Varying a minibinder against a Desulfobacter Mor domain protein

The starting design was a 64-residue minibinder that sat with its second and third helices against a Mor transcription activator domain-containing protein from Desulfobacter. All structures here were predicted, and every change in binding was computed from them rather than measured.

Target sequence, possibly one domain of the protein: MGHQHKCQDAKKHPGAQLNQALSQPIVQASSNDILTCASAHRLAKAHDCLPKQIGIQADLLELRIAQCQLGLFGYAPGKKKINPDAGITPELKNRIFDAQSDGKIDCKTCWKIATEFKISRINMGSVCERLEIRIKPCQLGVF

Starting binder: GREDVVREARAFLQRQPGRRVSVDDLAAAIRRLMREHGVRRGLTSILKEMFSYAAANRIEVVNN

Predicted structure:
């Protein structure tokens, strides 16, 4: 059932309305009430809006976001897609610790670091998991 | 079931004055019909069908 995937931030958007220009492309990109993280970001870019705005629309449409590009959520069933052997160089570790605050690093910064070090987003998420660094917030508002 | 929701959502669209409806009103109508017919999932699937139906029938879907 879809009740277990409530996004607290998206549910707390009083007065939020569906946007016609976004609703049709969002539902076209979704399947079985699921919108992938990659699709949501592609839509945000195509429509020149913040990823958070796609997240709000998805919540209003009762869509579940899946296949987190950092591998943290939305893989079947309830699984992460983490590489336990993701390599951690001293340079990468230092970059992450410089970017984190109170053991947390945001999703967008993780993407930036992955690009800088030429590693996949899944490997970046895997490295954060191995270093016990929490990734928060999600750019789409899922977590 | 779902067929009932689709049929009644199409009727809802055909009843709209001026052949236009807000996307919020359309979504709300579909949610109400889903509750009435015991359909718990598929809002976006039905909405996708209604966007296609509205386009085919020259019914404009707009912002509020």

On the binder's second helix, Val23 and Asp24 lay around target Leu18, while Arg31 reached target Leu60 and Glu62. The third helix set Leu43 and Thr44 against the target's Leu61 to Leu63 stretch, and Lys48 and Phe51 against the target helix bearing Val27. At the binder's tail, Asn63 and Asn64 met target Gln20 and Gln17. Each step mutated the best design so far, called the parent sequence, and was compared with it.

Step 1 made R40Y, and the variant was predicted to associate far less readily than the parent sequence. Binder Arg40 lay in a loop with no lasting target contact, yet the tyrosine variant could not be placed reliably on the target. The contacts do not explain this result.

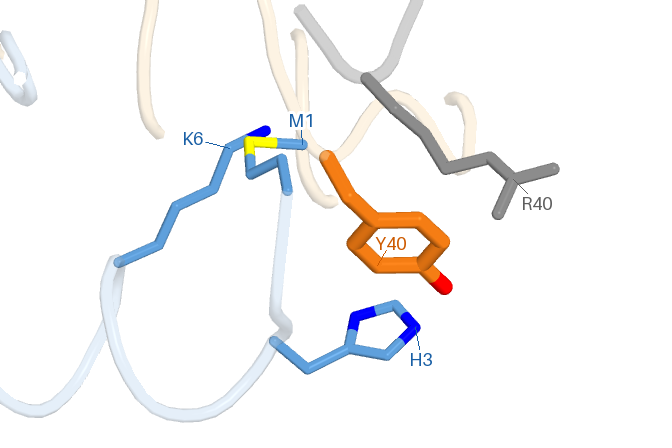
R40Y is shown with target Met1, His3 and Lys6, with the old side chain gray, the new one orange and target residues blue. These views use one predicted model apiece and draw its polar contacts as dashes; a bond that most other predictions lack is treated as absent in the text.

In step 2, D24V produced looser predicted binding than the parent sequence. Binder Asp24 had rested against target Gln17 and Leu18 and hydrogen-bonded to the Leu18 backbone. A valine side chain cannot make that bond, which may be why no dependable complex emerged.

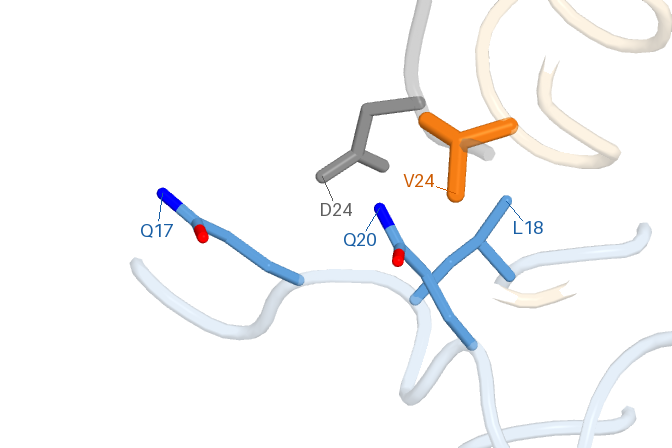
D24V is shown with target Gln17, Leu18 and Gln20.

Step 3 paired L43I with F51S, a variant expected to bind far less tightly than the parent sequence. Binder Leu43 had touched target Leu61 and Glu62, and binder Phe51 had covered target Ser23, Gln24 and Val27. The variant's placement was uncertain. Isoleucine branches closer to the backbone and serine gives up the ring, so either could have spoiled the fit.

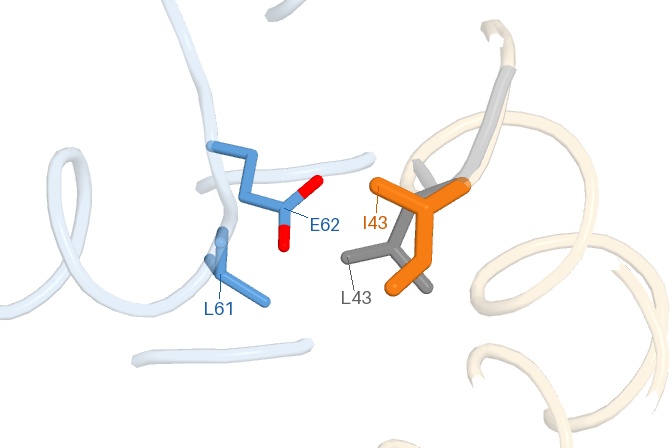
L43I is shown with target Leu61 and Glu62, with the variant laid onto the earlier design's pose.

With F51G in step 4, modelled association was strongly disfavored relative to the parent sequence. Glycine removed the side chain that had lain along the target helix, and no clear binding position remained. Lost packing is a likely cause, though glycine also tends to destabilize helices.

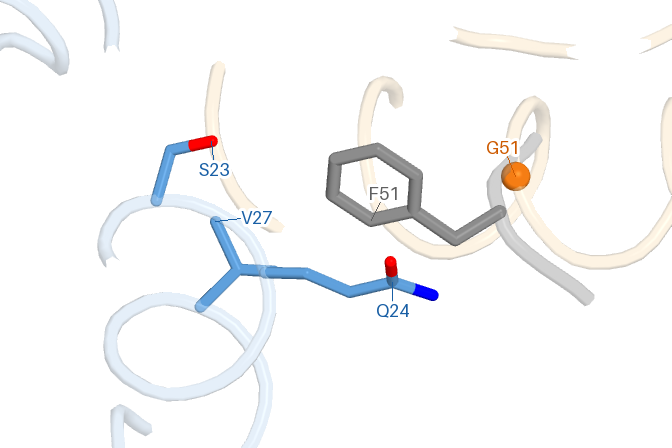
F51G is shown with target Ser23, Gln24 and Val27.

Step 5 introduced R31W, and the binder was predicted to associate much less readily than the parent sequence. Its Arg31 had formed a salt bridge with target Glu62 and a hydrogen bond to the target's Leu60 backbone. Tryptophan is rigid and uncharged, probably a poor match for that site, and the variant had no convincing fit.

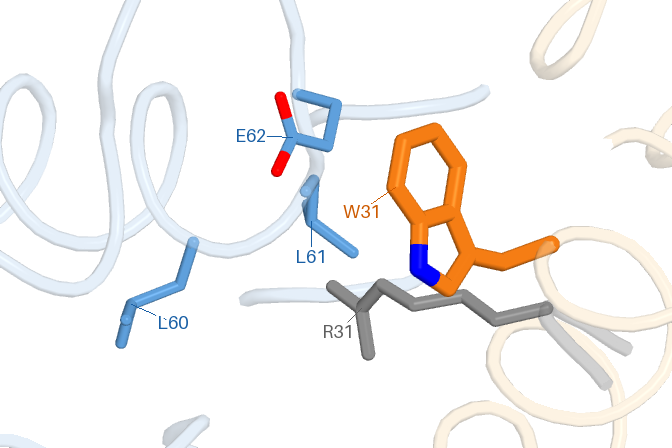
R31W is shown with target Leu60, Leu61 and Glu62.

In step 6, F51H gave weaker computed binding than the parent sequence, and left the binder's position in doubt. Histidine keeps a ring but is smaller and more polar than phenylalanine. Together with the larger loss for glycine, this suggests that the surface around target Val27 prefers a broad, nonpolar partner.

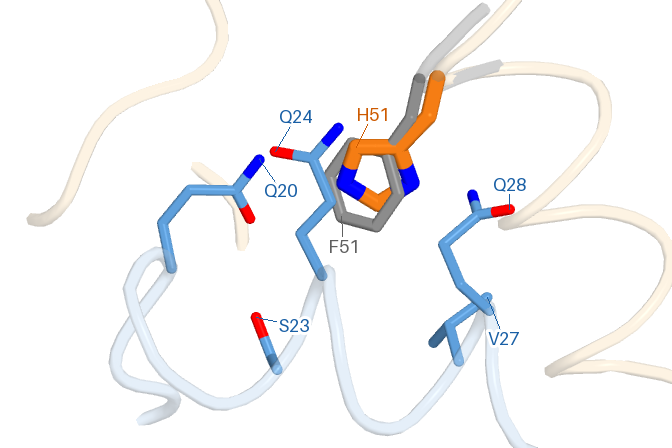
F51H is shown with target Gln20, Ser23, Gln24, Val27 and Gln28.

The N63D variant of step 7 was expected to bind less tightly than the parent sequence. Binder Asn63 had leaned on target Gln20 and hydrogen-bonded to its backbone. Aspartate has a similar shape, but its charged side chain cannot donate a hydrogen bond, a plausible reason that the complex became uncertain.

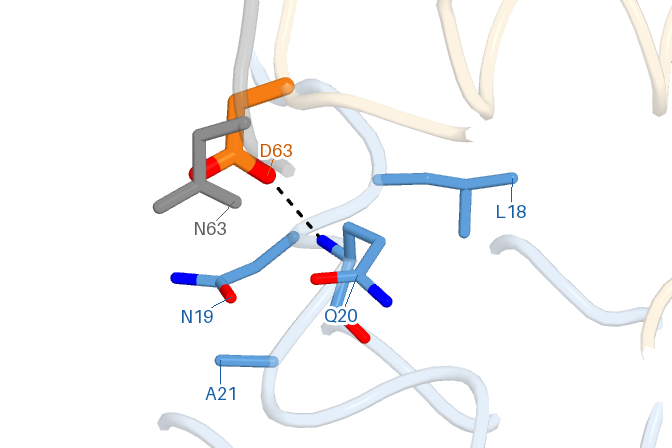
N63D is shown with target Leu18, Asn19, Gln20 and Ala21.

For the binder carrying D24N in step 8, predicted association was favored over the parent sequence. Asn24 kept the aspartate's contacts with target Gln17 and Leu18, including the backbone hydrogen bond. Unlike valine, it removed the charge while staying polar, and a neutral amide may cost less to withdraw from water. D24N was carried forward.

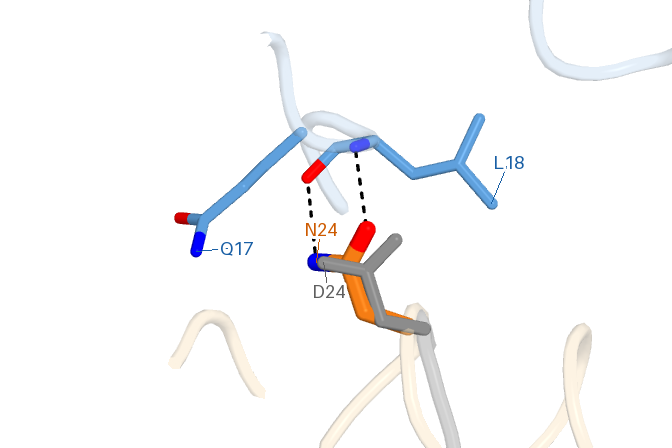
D24N is shown with target Gln17 and Leu18.

Step 9 combined L43Y and N64F, and the variant was computed to associate far less readily than the new parent sequence. Binder Leu43 had lain against target Leu61 and Glu62, and in this parent binder Asn64 touched and hydrogen-bonded to target Gln17. With bulky rings at both sites, no trustworthy arrangement was found, and neither mutation could be singled out.

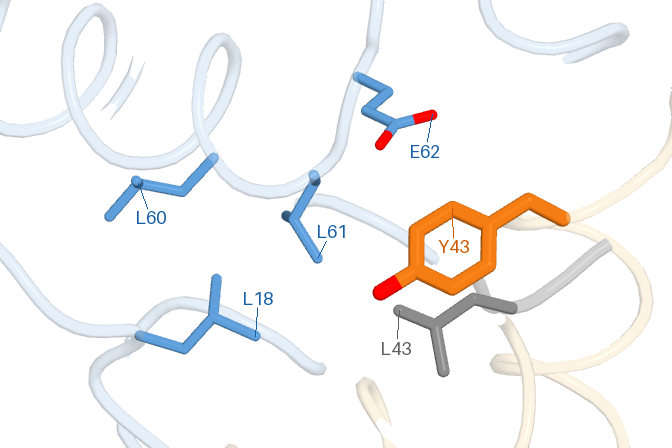
L43Y is shown with target Leu18, Leu60, Leu61 and Glu62.

In step 10, V61L produced tighter predicted binding than the parent sequence and was kept. At this position on the binder's second strand, both valine and leucine only grazed target Gln20. Elsewhere, binder Thr44 lost its contact with target Leu61. These contacts do not account for the gain.

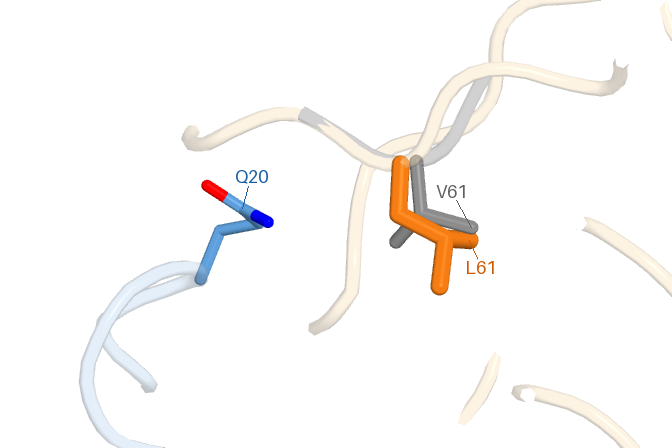
V61L is shown with target Gln20.

Taken together, K48N and N64Q in step 11 were expected to make binding less tight than in the parent sequence. Binder Asn48 still touched target Val27, binder Gln64 traded packing against target Gln17 for a hydrogen bond from its own backbone, and binder Asn63 gained packing against target Gln20. Losing lysine's length or charge may have mattered, but so may the altered tail.

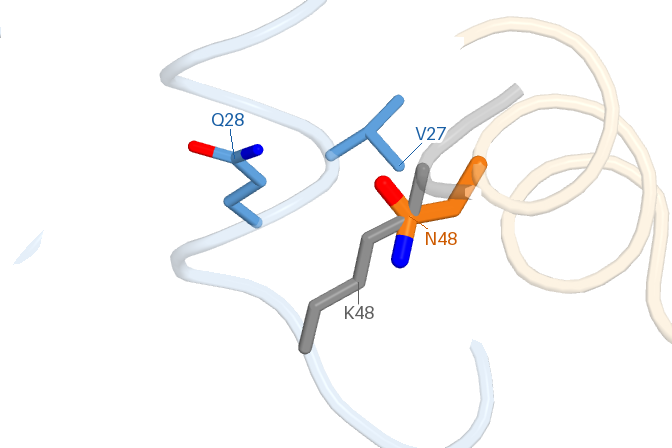
K48N is shown with target Val27 and Gln28.

With S52A in step 12, modelled association was on par with the parent sequence, which was retained. Neither serine nor alanine at this third-helix position held a steady contact with the target, so the hydroxyl probably contributed little.

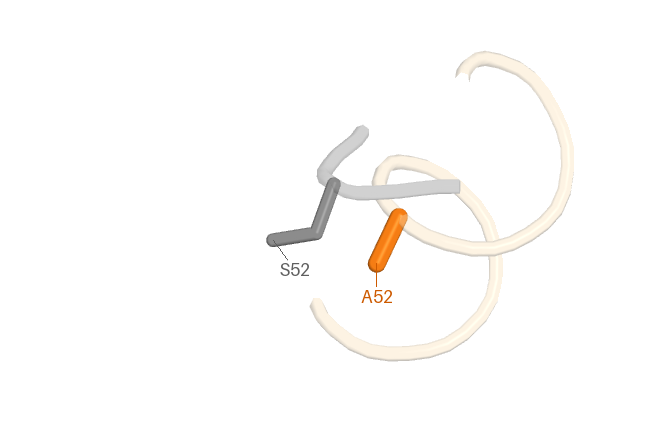
S52A is shown with no target residue near enough to draw.

Step 13 made L43F, a variant predicted to associate about as readily as the parent sequence, and it was not adopted. Phenylalanine met target Leu61 and Glu62 as leucine had. Binder Thr44 gained a hydrogen bond to the target's Leu61 backbone, while binder Gly42 and Thr44 lost theirs to target Asp33. The ring apparently fitted, with gains and losses that may have cancelled.

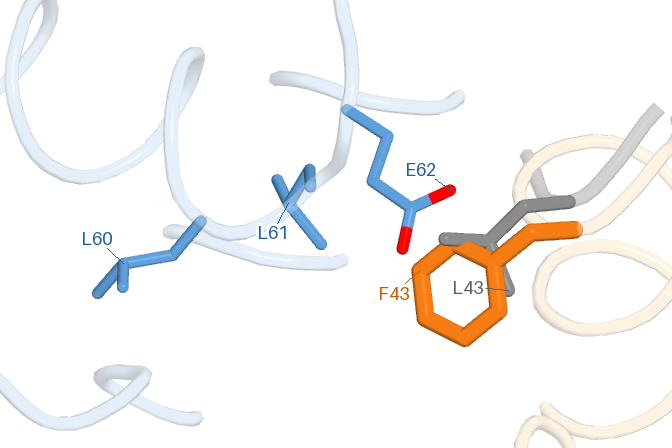
L43F is shown with target Leu60, Leu61 and Glu62.

In step 14, N24D with K48I produced far looser computed binding than the parent sequence, and the complex could not be modelled with confidence. Restoring aspartate beside target Gln17 and Leu18 undid step 8 and probably cost something. Replacing the flexible lysine over target Val27 with a shorter, branched residue may have added to the loss, but was not tested alone.

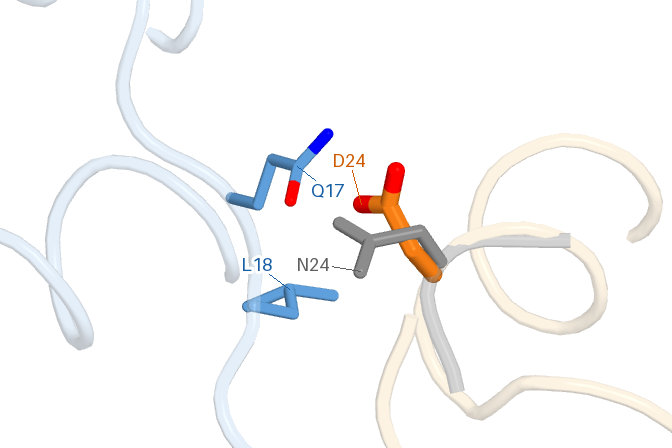
N24D is shown with target Gln17 and Leu18.

The step 15 variant, with L43P and F51I, was expected to bind much less tightly than the parent sequence and had no well-defined placement. Proline restricts the backbone and lacks leucine's reach toward target Leu61, while isoleucine offers no flat ring to the target helix. Either could have disrupted the third helix's contacts.

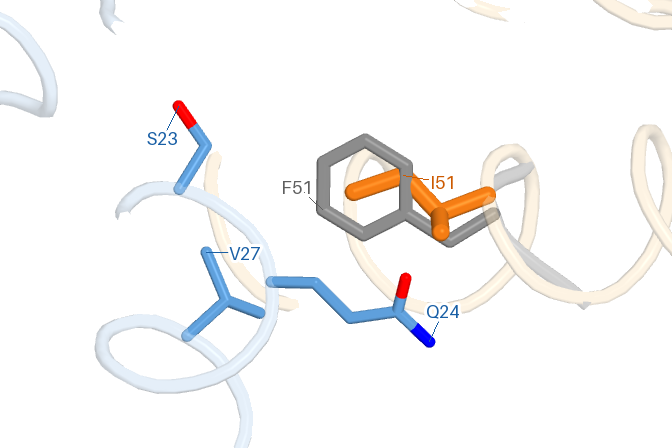
F51I is shown with target Ser23, Gln24 and Val27, with the variant laid onto the earlier design's pose.

For the binder carrying V23M and N63Q in step 16, predicted association was disfavored relative to the parent sequence. Met23 kept valine's contact with target Leu18 but not with Gln20, while binder Gln63 hydrogen-bonded to both. Binder Lys48 gained a bond to the target's Ser30 backbone, but binder Phe51 lost target Ser23 and binder Asn64 lost target Gln17. The longer side chains may have shifted the binder.

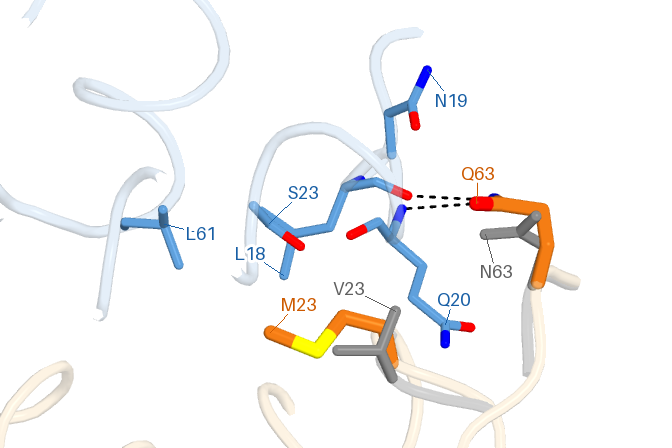
V23M and N63Q are shown with target Leu18, Asn19, Gln20, Ser23 and Leu61, with the old binder laid onto the new pose.

Step 17 made N63Q alone, and the variant was modelled to associate about as readily as the parent sequence, which stayed in place. Gln63 bonded to the backbones of target Leu18 and Gln20 and rested against Asn19 and Gln20. Binder Thr44 regained target Leu61, while binder Asn64 again lost target Gln17. This points to methionine, alone or together with glutamine, as the likely burden in step 16.

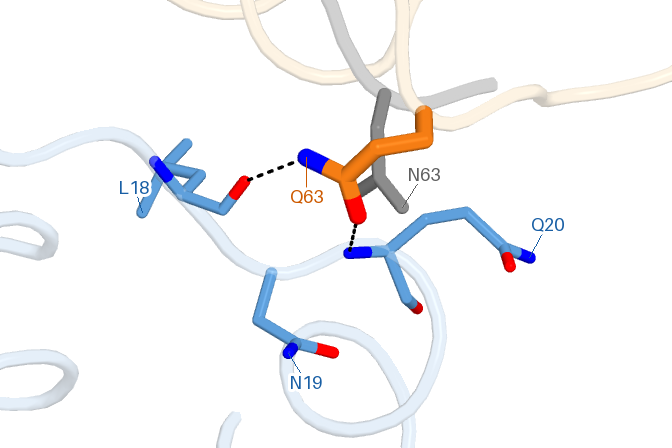
N63Q is shown with target Leu18, Asn19 and Gln20.

In step 18, T44A with K48R produced far tighter predicted binding than the parent sequence, and both were kept. Binder Ala44 still touched target Leu63 but gave up threonine's contact with target Val27 and its hydrogen bond to target Asp33. Binder Arg48 spanned target Val27 and Gln28, where the parent's lysine had reached only Val27. Arginine's reach and alanine's small size and preference for helices may have helped, but their shares could not be separated.

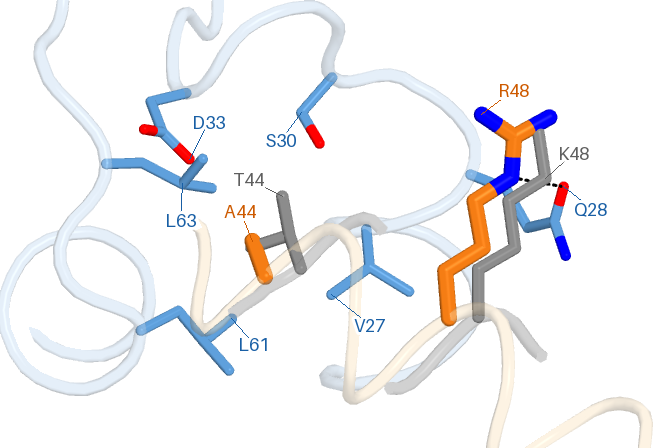
T44A and K48R are shown with target Val27, Gln28, Ser30, Asp33, Leu61 and Leu63.

The best design in the series carried D24N, T44A, K48R and V61L, and ranked far above the start in predicted binding. Its confidently modelled interface also included a salt bridge between binder Arg41 and target Asp33.

Final binder: GREDVVREARAFLQRQPGRRVSVNDLAAAIRRLMREHGVRRGLASILREMFSYAAANRIELVNN

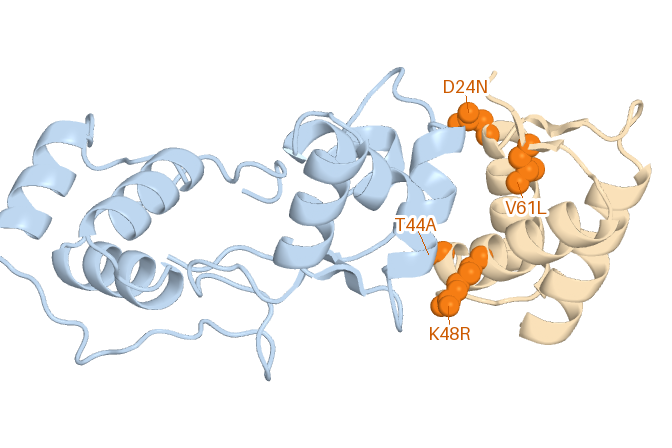
The whole final complex is shown with the target pale blue, the binder pale orange and the side chains that differ from the start as orange spheres.

Against this target, the predictions favor phenylalanine at binder position 51 to cover the target helix, and arginine at 31 to pair with target Glu62. Along target Gln17 to Gln20, they favor neutral amides that can bond to the backbone, with asparagine at binder position 24 and asparagine or glutamine at 63, probably alongside a compact valine at 23. Binder position 43 accepts leucine or phenylalanine, alanine at 44 and arginine at 48 are favored as a pair, and Arg40 and Leu61 in the binder are preferred for reasons the contacts leave open. The predictions disfavor glycine or histidine at 51, tryptophan at 31, tyrosine at 40, valine at 24, and a negative charge at 24 or 63.